Target, a DUF1801 domain-containing protein from Flavobacteriaceae (possibly one domain of a longer chain): MKTIDGYIDEASEVTIPIISHLRVLIHKASPEITENIKWNSPSFELDGKIICSIMAFKKHVNFMFSHGKQFRDNPNLLVNIGEKFNMKGIKQITKISDLPDDKILIKYIQEAVRFSKGY
Starting binder, a nanobody: QVQLQESGGGLVQAGGSLRLSCAASGSVSSMLAVGWYRQAPGKQRELLASILQYGITLYADSVKDRFTISRDNAKNTVYLQINSLKPEDTAVYYCNSLVLLESGGSAEYWGQGTQVTVSS

The predicted pose of the binder on its target:
């Protein structure tokens, strides 16, 4: 598969809603983000740099940022976290409610974009 | 350029039904998410229903059992079936979509709205 649509076509019924939700939030966070497939996984990129990625397994999804440095340099971005959230991303997502609130997640993605531009 | 066009509104008797359509035209790769909203005179715009590209739906409690959202990806069109209409459903109905552009980015668009008027 060479597209995120192709990736979702092969994904499990459990993970399709999670992948679709994250995809929407990523584009809401930055309209300039483009889609790619790298290492057999959805890659969300800006100016050739990976911002974040989605890795879907049979029963869960991992949502990962390319670098955790934005969280280490800005620890206030880690407010309102669940047990599954860490500086690298959110692991073991089995349902939408495992994610932070949409506005919080959009803020995390926007900070990753800001960091990639050197701000 | 992308445009969203609503259609299917009109005047209907209480208890009746309408099917609203939201069609995207222009340089559209896909509609990632579509929401249907309404705004009655003097009120704020409210979200009624939304649908993601792969059929995940959400409904406001006020319309949950009367409205059904669906999509036809081949036509870049989303539908809202609105049943058992009441005079309080009278409003302008708008669609909103997050669109993947053929140029590779994304953008949010609003339609112009379609009037629904429910007489008692």
């Amino acid at each position: 598969m060479k597209t995120i649509d192709g990736y979702i076509d092969e994904a499990s019924e459990v993970t399709i809603p999670i992948i679709s939700h994250l995809r929407v939030l990523i584009h809401k966070a930055s309209p300039e983000i483009t889609e790619n497939i790298k290492w057999n996984s959805p890659s969300f990129e800006l100016d050739g740099k990976i911002i974040c990625s989605i890795m879907a397994f049979k029963k869960h999804v991992n949502f990962m940022f390319s670098h955790g440095k934005q969280f280490r340099d800005n620890p206030n971005l880690l407010v309102n976290i669940g047990e599954k959230f860490n500086m690298k991303g959110i692991k073991q997502i089995t349902k939408i409610s495992d994610l932070p609130d949409d506005k919080i997640l959009i803020k995390y993605i926007q900070e990753a974009v800001r960091f990639s531009k050197g701000y | 350029q992308v445009q969203l066009q609503e259609s299917g509104g009109g005047l209907v008797q209480a208890g009746g039904s309408l099917r609203l359509s939201c069609a995207a035209s222009g340089s559209v790769s896909s509609m990632l998410a579509v929401g249907w909203y309404r705004q009655a005179p003097g009120k704020q715009r409210e979200l009624l229903a939304s649908i993601l590209q792969y059929g995940i739906t959400l409904y406001a409690d006020s319309v949950k059992d009367r409205f059904t959202i669906s999509r036809d990806n081949a036509k870049n069109t989303v539908y809202l079936q609105i049943n058992s209409l009441k005079p309080e459903d009278t409003a302008v109905y708008y669609c909103n979509s997050l669109v993947l552009l053929e140029s590779g980015g994304s953008a949010e668009y609003w339609g112009q709205g379609t009037q629904v008027t429910v007489s008692s």

Residues are numbered straight along each chain, not by an antibody scheme. Everything here is computed: a model predicts the structures, and its own judgment of each interface, not a laboratory test, decides every outcome.

The site on the target combines helix residues (D5, I8, D9, I16, P17, S20, H21, R23, V24, H27, K28, I96), a loop (P31, E32, I33) and a strand (T34, E35, N36). It offers greasy patches, acids and positive charges close together.

In the starting model, the binder reaches this site with three loops. From CDR1, L32 packs on the target's R23 and H27, and A33 on V24. From CDR2, L52 packs on S20 and I56 on P17, Q53 hydrogen-bonds to D5 and R23, and Y54 hydrogen-bonds to D5 while packing on I8 and I16. From CDR3, L98 packs on V24, L100 on H27 and E35, and S106 on H27, with hydrogen bonds to H27 and to the backbone of P31.

Each step tries one replacement on the template, the best design so far. A replacement joins the template only if it is predicted to improve it.

## Step 1: Y54F

Q: Y54, in the binder's CDR2, hydrogen-bonds to the target's D5 and packs on I8 and I16. What happens if Y54F removes its hydroxyl but keeps the ring?

A: Y54F is expected to leave affinity about the same, so the template keeps Y54. The new phenylalanine still packs on I8, but the bond to D5 and the packing on I16 are gone. A likely reading is that the aromatic ring matters more here than the hydroxyl.

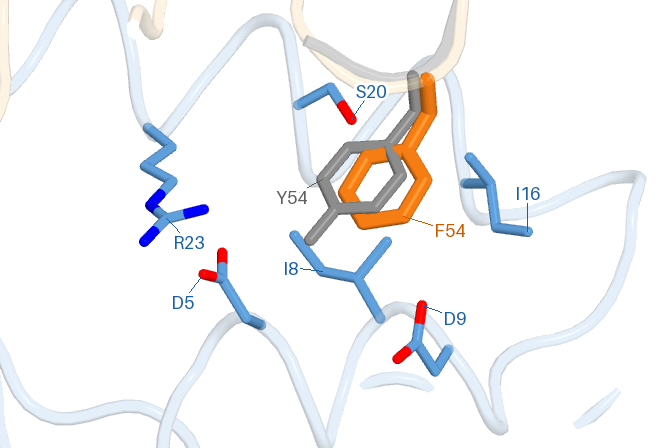
Close-up of Y54F, with the old side chain in gray, the new one in orange and target residues, including D5, I8 and I16, in blue. These views use one predicted model apiece and draw its polar contacts as dashes; the description keeps to bonds found in a majority of the models.

## Step 2: L32M

Q: L32, in CDR1, lies against the target's R23 and H27. Can methionine, also greasy but longer and unbranched, take its place?

A: L32M is a poorer predicted binder, and L32 stays. The model no longer places the interface with confidence, so there are no new contacts to compare. Since methionine is greasy too, the loss perhaps reflects leucine's particular size and shape.

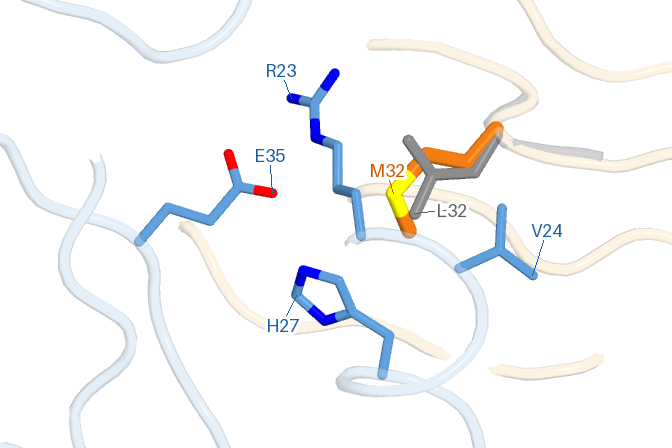
Close-up of L32M, with the target's R23, V24, H27 and E35.

## Step 3: L32A

Q: The same leucine can also be cut short. What does L32A do to the packing on the target's R23 and H27?

A: L32A is expected to reduce affinity, and the template is unchanged. Again the model gives no trustworthy placement, so the lost contacts cannot be traced one by one. Alanine is much smaller than leucine and probably cannot fill the same space beside R23 and H27.

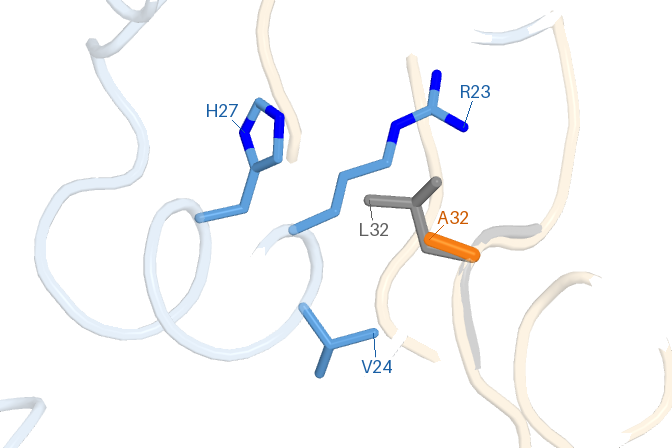
Close-up of L32A, laid onto the earlier design's pose, with the target's R23, V24 and H27.

## Step 4: S106L

Q: S106, in CDR3, packs on the target's H27 and hydrogen-bonds to it, while its backbone bonds to that of P31. What if S106L puts a larger, greasy side chain there?

A: S106L is predicted to destabilize the complex strongly, so S106 remains. No confident arrangement survives in which to look for the old bonds. Leucine is bulkier than serine and has no hydroxyl, and either difference could be to blame.

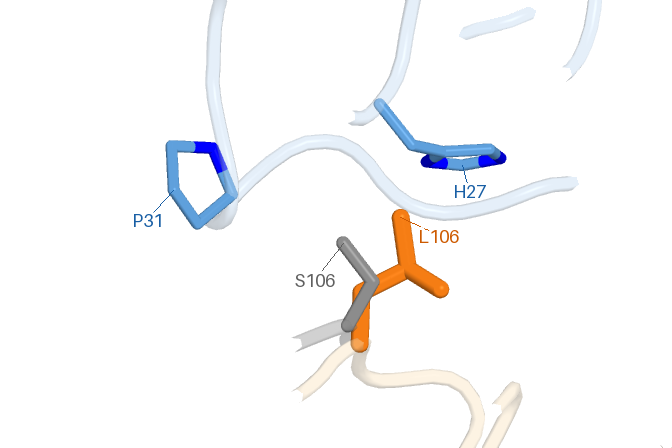
Close-up of S106L, with the target's H27 and P31.

## Step 5: G105S

Q: G105, in CDR3, only grazes the target's P31 and I33. What does a small hydroxyl-bearing side chain bring in G105S?

A: G105S is expected to enhance affinity, and S105 joins the template. The serine makes light contact with H27, P31, E32, I33 and T34 of the target. Next door, the backbone of the binder's G104 gains a hydrogen bond with that of E35. The small polar side chain seems to suit this mostly polar edge, though its own contacts are slight.

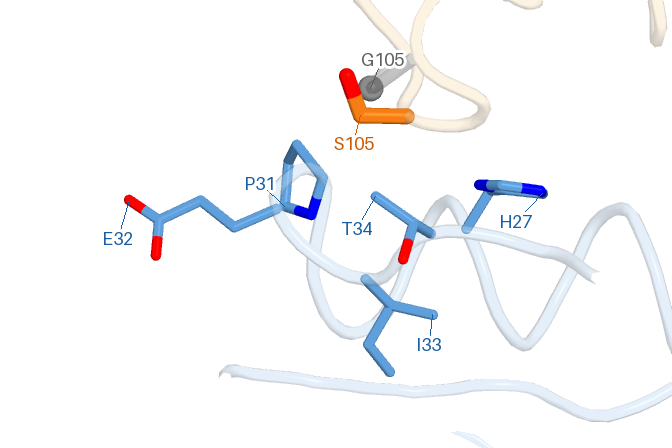
Close-up of G105S, with the target's H27, P31, E32, I33 and T34.

## Step 6: S105N

Q: S105 now sits lightly over the target's loop and strand. How does S105N, polar but larger, fare in the same spot?

A: S105N is a much poorer predicted binder, and S105 is kept. The asparagine still brushes P31, E32, I33 and T34, but no longer H27. The backbone bond between the binder's G104 and the target's E35 also disappears. That lost bond may contribute, but the contacts do not fully explain so large a drop.

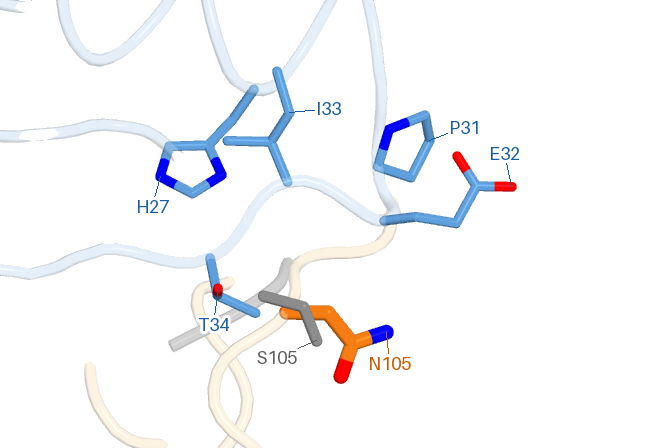
Close-up of S105N, with the target's H27, P31, E32, I33 and T34.

## Step 7: L98P

Q: L98, in CDR3, packs on V24 of the target. Would proline, greasy but smaller and more rigid, serve as well?

A: L98P is expected to hurt badly, so the template holds on to L98. The model loses its confident placement, and the packing on V24 cannot be followed. Proline offers less greasy surface and restricts the backbone, which probably disturbs the loop.

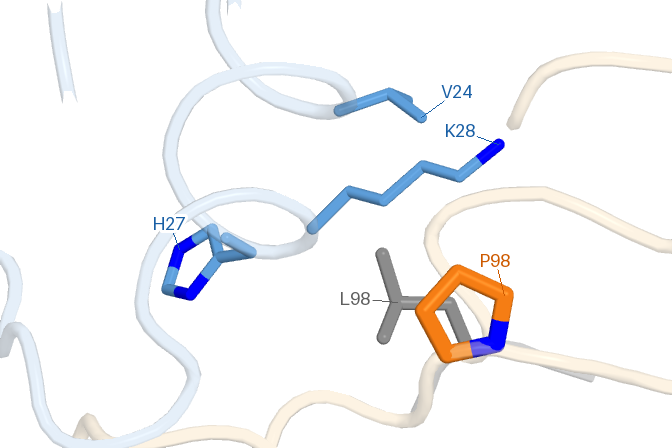
Close-up of L98P, with the target's V24, H27 and K28.

## Step 8: A33S

Q: A33, in CDR1, packs on the target's V24. What changes when A33S adds a single hydroxyl?

A: A33S is predicted to stabilize the complex, and S33 is carried forward. The listed contact is the same before and after: residue 33 packs on V24. Nothing in the contacts accounts for the gain, so the reason stays open.

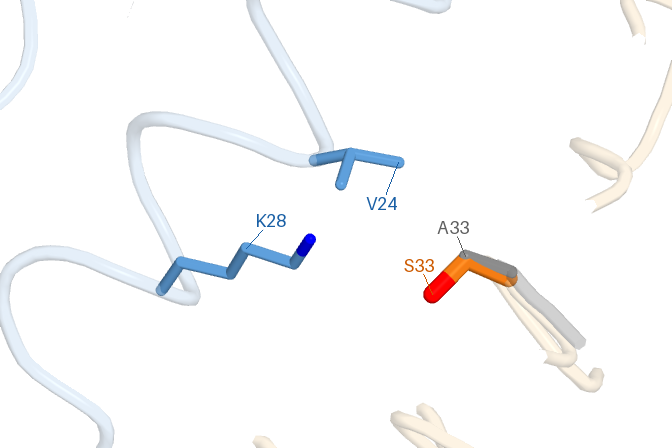
Close-up of A33S, with the target's V24 and K28.

## Step 9: L100K

Q: L100, in CDR3, packs on the target's E35, with R23 also in the neighborhood. What does a positive charge do here in L100K?

A: L100K is expected to reduce affinity greatly, and L100 stays in the template. The lysine ends up near R23, which is also positive, and the packing on E35 is lost. The backbone bond from the binder's G104 to E35 goes too, although S105 now packs on E32. Repulsion between the two positive charges is the likeliest reason.

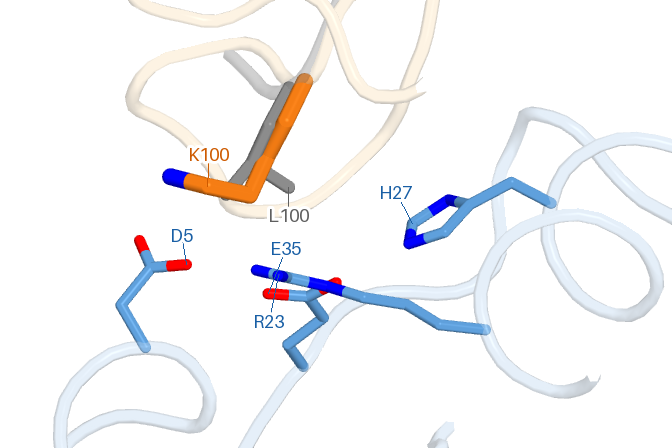
Close-up of L100K, with the target's D5, R23, H27 and E35.

## Step 10: G104R

Q: G104, in CDR3, has no side chain, yet its backbone bonds to that of the target's E35. What can the long, positive side chain of G104R add?

A: G104R is a better predicted binder, and R104 enters the template. The backbone bond to E35 survives, and the arginine side chain adds a hydrogen bond to E35's backbone. Its positive charge also suits the acidic E35, which probably helps.

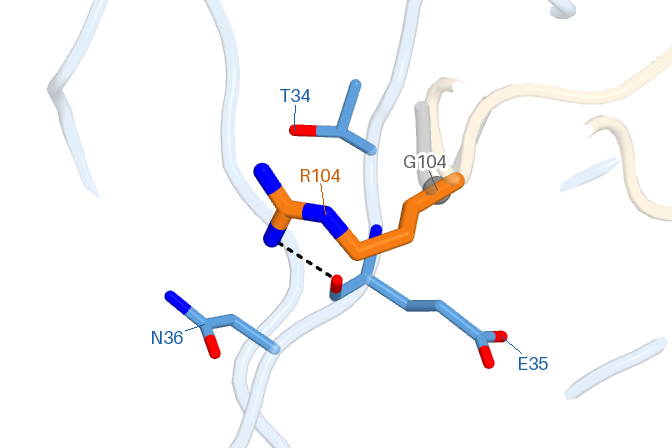
Close-up of G104R, with the target's T34, E35 and N36.

## Step 11: S106T

Q: S106 still touches the target's H27 and P31. Does S106T, which keeps the hydroxyl and adds a methyl group, change the picture?

A: S106T is predicted to leave the complex about as stable as before, so serine stays. Threonine packs on H27 but loses both hydrogen bonds, the one to H27 and the backbone one with P31. The binder's L32 also lets go of H27, while R104 now packs on E35. These shifts may roughly cancel.

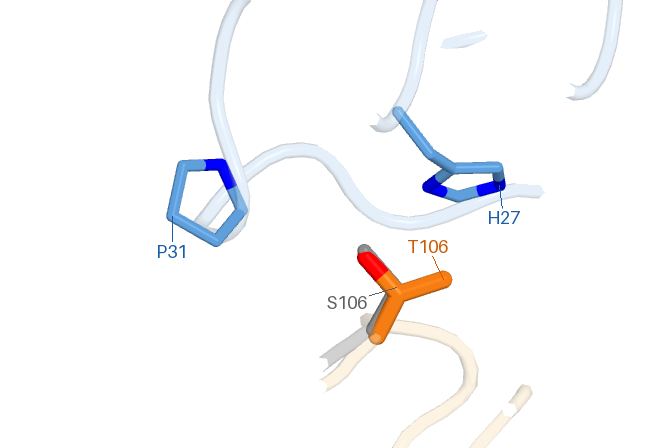
Close-up of S106T, with the target's H27 and P31.

## Step 12: S105R

Q: S105 makes only light contacts, and the target's acidic E32 is among them. What happens when S105R extends a positive side chain?

A: S105R is expected neither to help nor to hurt noticeably, and S105 remains. The arginine packs on E32 and T34, more firmly than serine did, but the neighboring S106 loses its backbone bond with P31. A favorable charge near E32 may be offset by that loss.

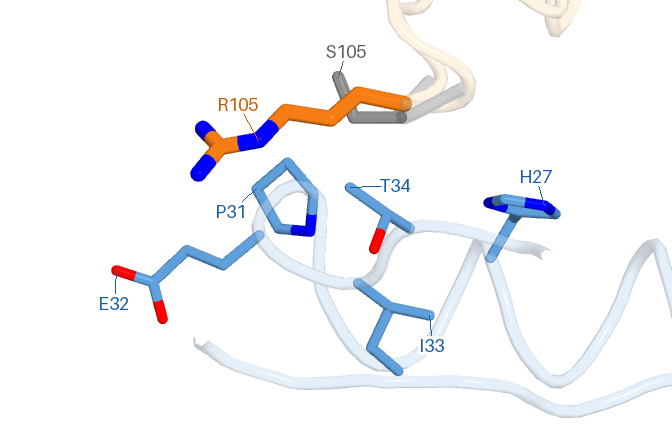
Close-up of S105R, with the target's H27, P31, E32, I33 and T34.

## Step 13: L52T

Q: L52, in CDR2, packs on S20 of the target's helix. Is the smaller, more polar threonine of L52T enough?

A: L52T is predicted to destabilize the complex severely, and L52 is retained. Threonine hardly reaches S20, where leucine packed against it. The loss of greasy bulk is a reasonable explanation.

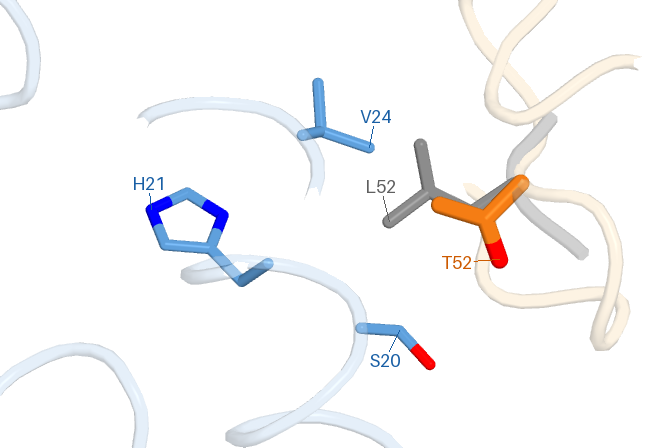
Close-up of L52T, with the target's S20, H21 and V24.

## Step 14: L32T

Q: Position 32 comes up again, with a side chain that is smaller than leucine and carries a hydroxyl. What does L32T do beside the target's R23 and H27?

A: L32T is a far poorer predicted binder, so the template keeps its leucine. The threonine holds no steady contact with the target, the whole pose shifts, and the binder's L52 loses its packing on S20. Threonine is probably too small and too polar to do leucine's job.

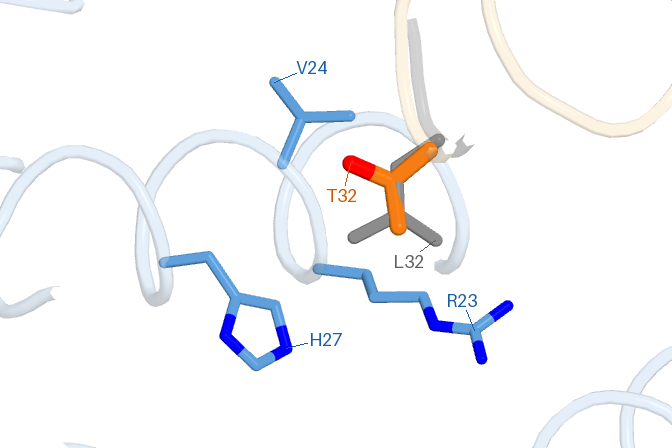
Close-up of L32T, with the target's R23, V24 and H27.

## Step 15: V99T

Q: V99, in CDR3, has no steady contact with the target. Can V99T, a swap of similar size but greater polarity, matter at all?

A: V99T is expected to help, and T99 joins the template. Residue 99 still touches nothing steadily, so any effect must be indirect. Elsewhere, the binder's L52 now packs on H21 and V24, and I56 on I16, while Y54 loses its bond to D5. Why this replacement brings those changes is not clear from the contacts.

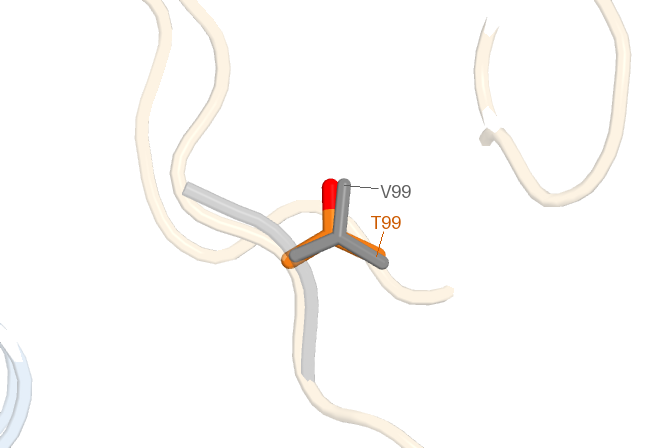
Close-up of V99T, where no target residue is close enough to be drawn.

## Step 16: S106T

Q: S106T is tried again on the changed template, where S106 packs on the target's H27 and keeps its backbone bond with P31. Is the result any different?

A: S106T is again predicted to make little difference, and S106 stays. Threonine packs on H27 but gives up the bond with P31, and the binder's L32 and L98 lose their packing on H27. The contacts look poorer, yet the prediction barely moves, so they do not explain the tie.

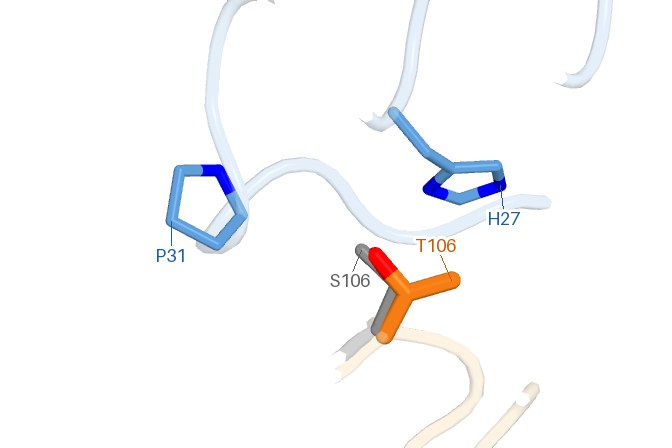
Close-up of S106T on the later template, with the target's H27 and P31.

## Step 17: R104K

Q: R104 bonds to the target's E35 through both backbone and side chain, and packs on it. What remains when R104K keeps the charge but changes the group that carries it?

A: R104K is expected to bring no real change in affinity, so R104 is kept. Lysine retains the backbone bond and the packing on E35 but loses the side-chain bond to E35's backbone. The shared positive charge near an acid may be what counts most.

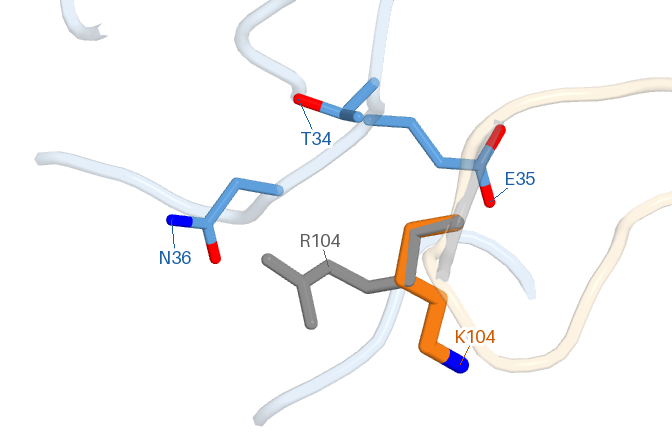
Close-up of R104K, with the target's T34, E35 and N36.

## The final design

The template now carries four replacements, G105S, A33S, G104R and V99T, and is a far better predicted binder than the starting nanobody.

Final binder: QVQLQESGGGLVQAGGSLRLSCAASGSVSSMLSVGWYRQAPGKQRELLASILQYGITLYADSVKDRFTISRDNAKNTVYLQINSLKPEDTAVYYCNSLTLLESRSSAEYWGQGTQVTVSS

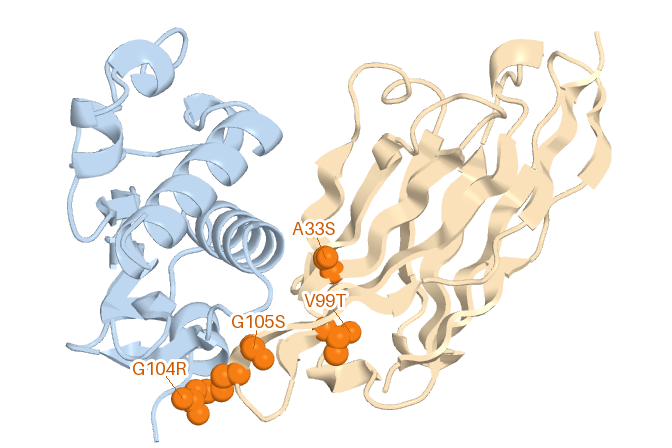
The whole final complex, with the target in pale blue, the binder in pale orange and the side chains that differ from the start as orange spheres.

## What this target wants

Q: Which binder positions carry the interface, and what does each need?

A: The predictions favor a greasy core. Leucine at 32, beside the target's R23 and H27, outdoes methionine, alanine and threonine. Leucine at 52 is strongly preferred to threonine, and at 98 to proline, the only alternative tried at each. At 54 an aromatic ring appears sufficient, with or without the hydroxyl.

Around that core, the predictions favor polar or charged groups in particular places. Position 104 suits a positive side chain near E35, whether arginine or lysine. Position 105 does well with serine and tolerates arginine, but not asparagine, so neither size nor polarity alone gives a rule. Position 106 accepts serine or threonine. Serine at 33 and threonine at 99 are favored for reasons the contacts leave open.

Q: What is best avoided?

A: The predictions speak against a positive charge at 100, close to R23, a large greasy side chain at 106, and small or polar substitutes for the leucines at 32 and 52. They also warn against judging by contact lists alone: some bonds vanish at no predicted cost, and some gains come without a visible cause.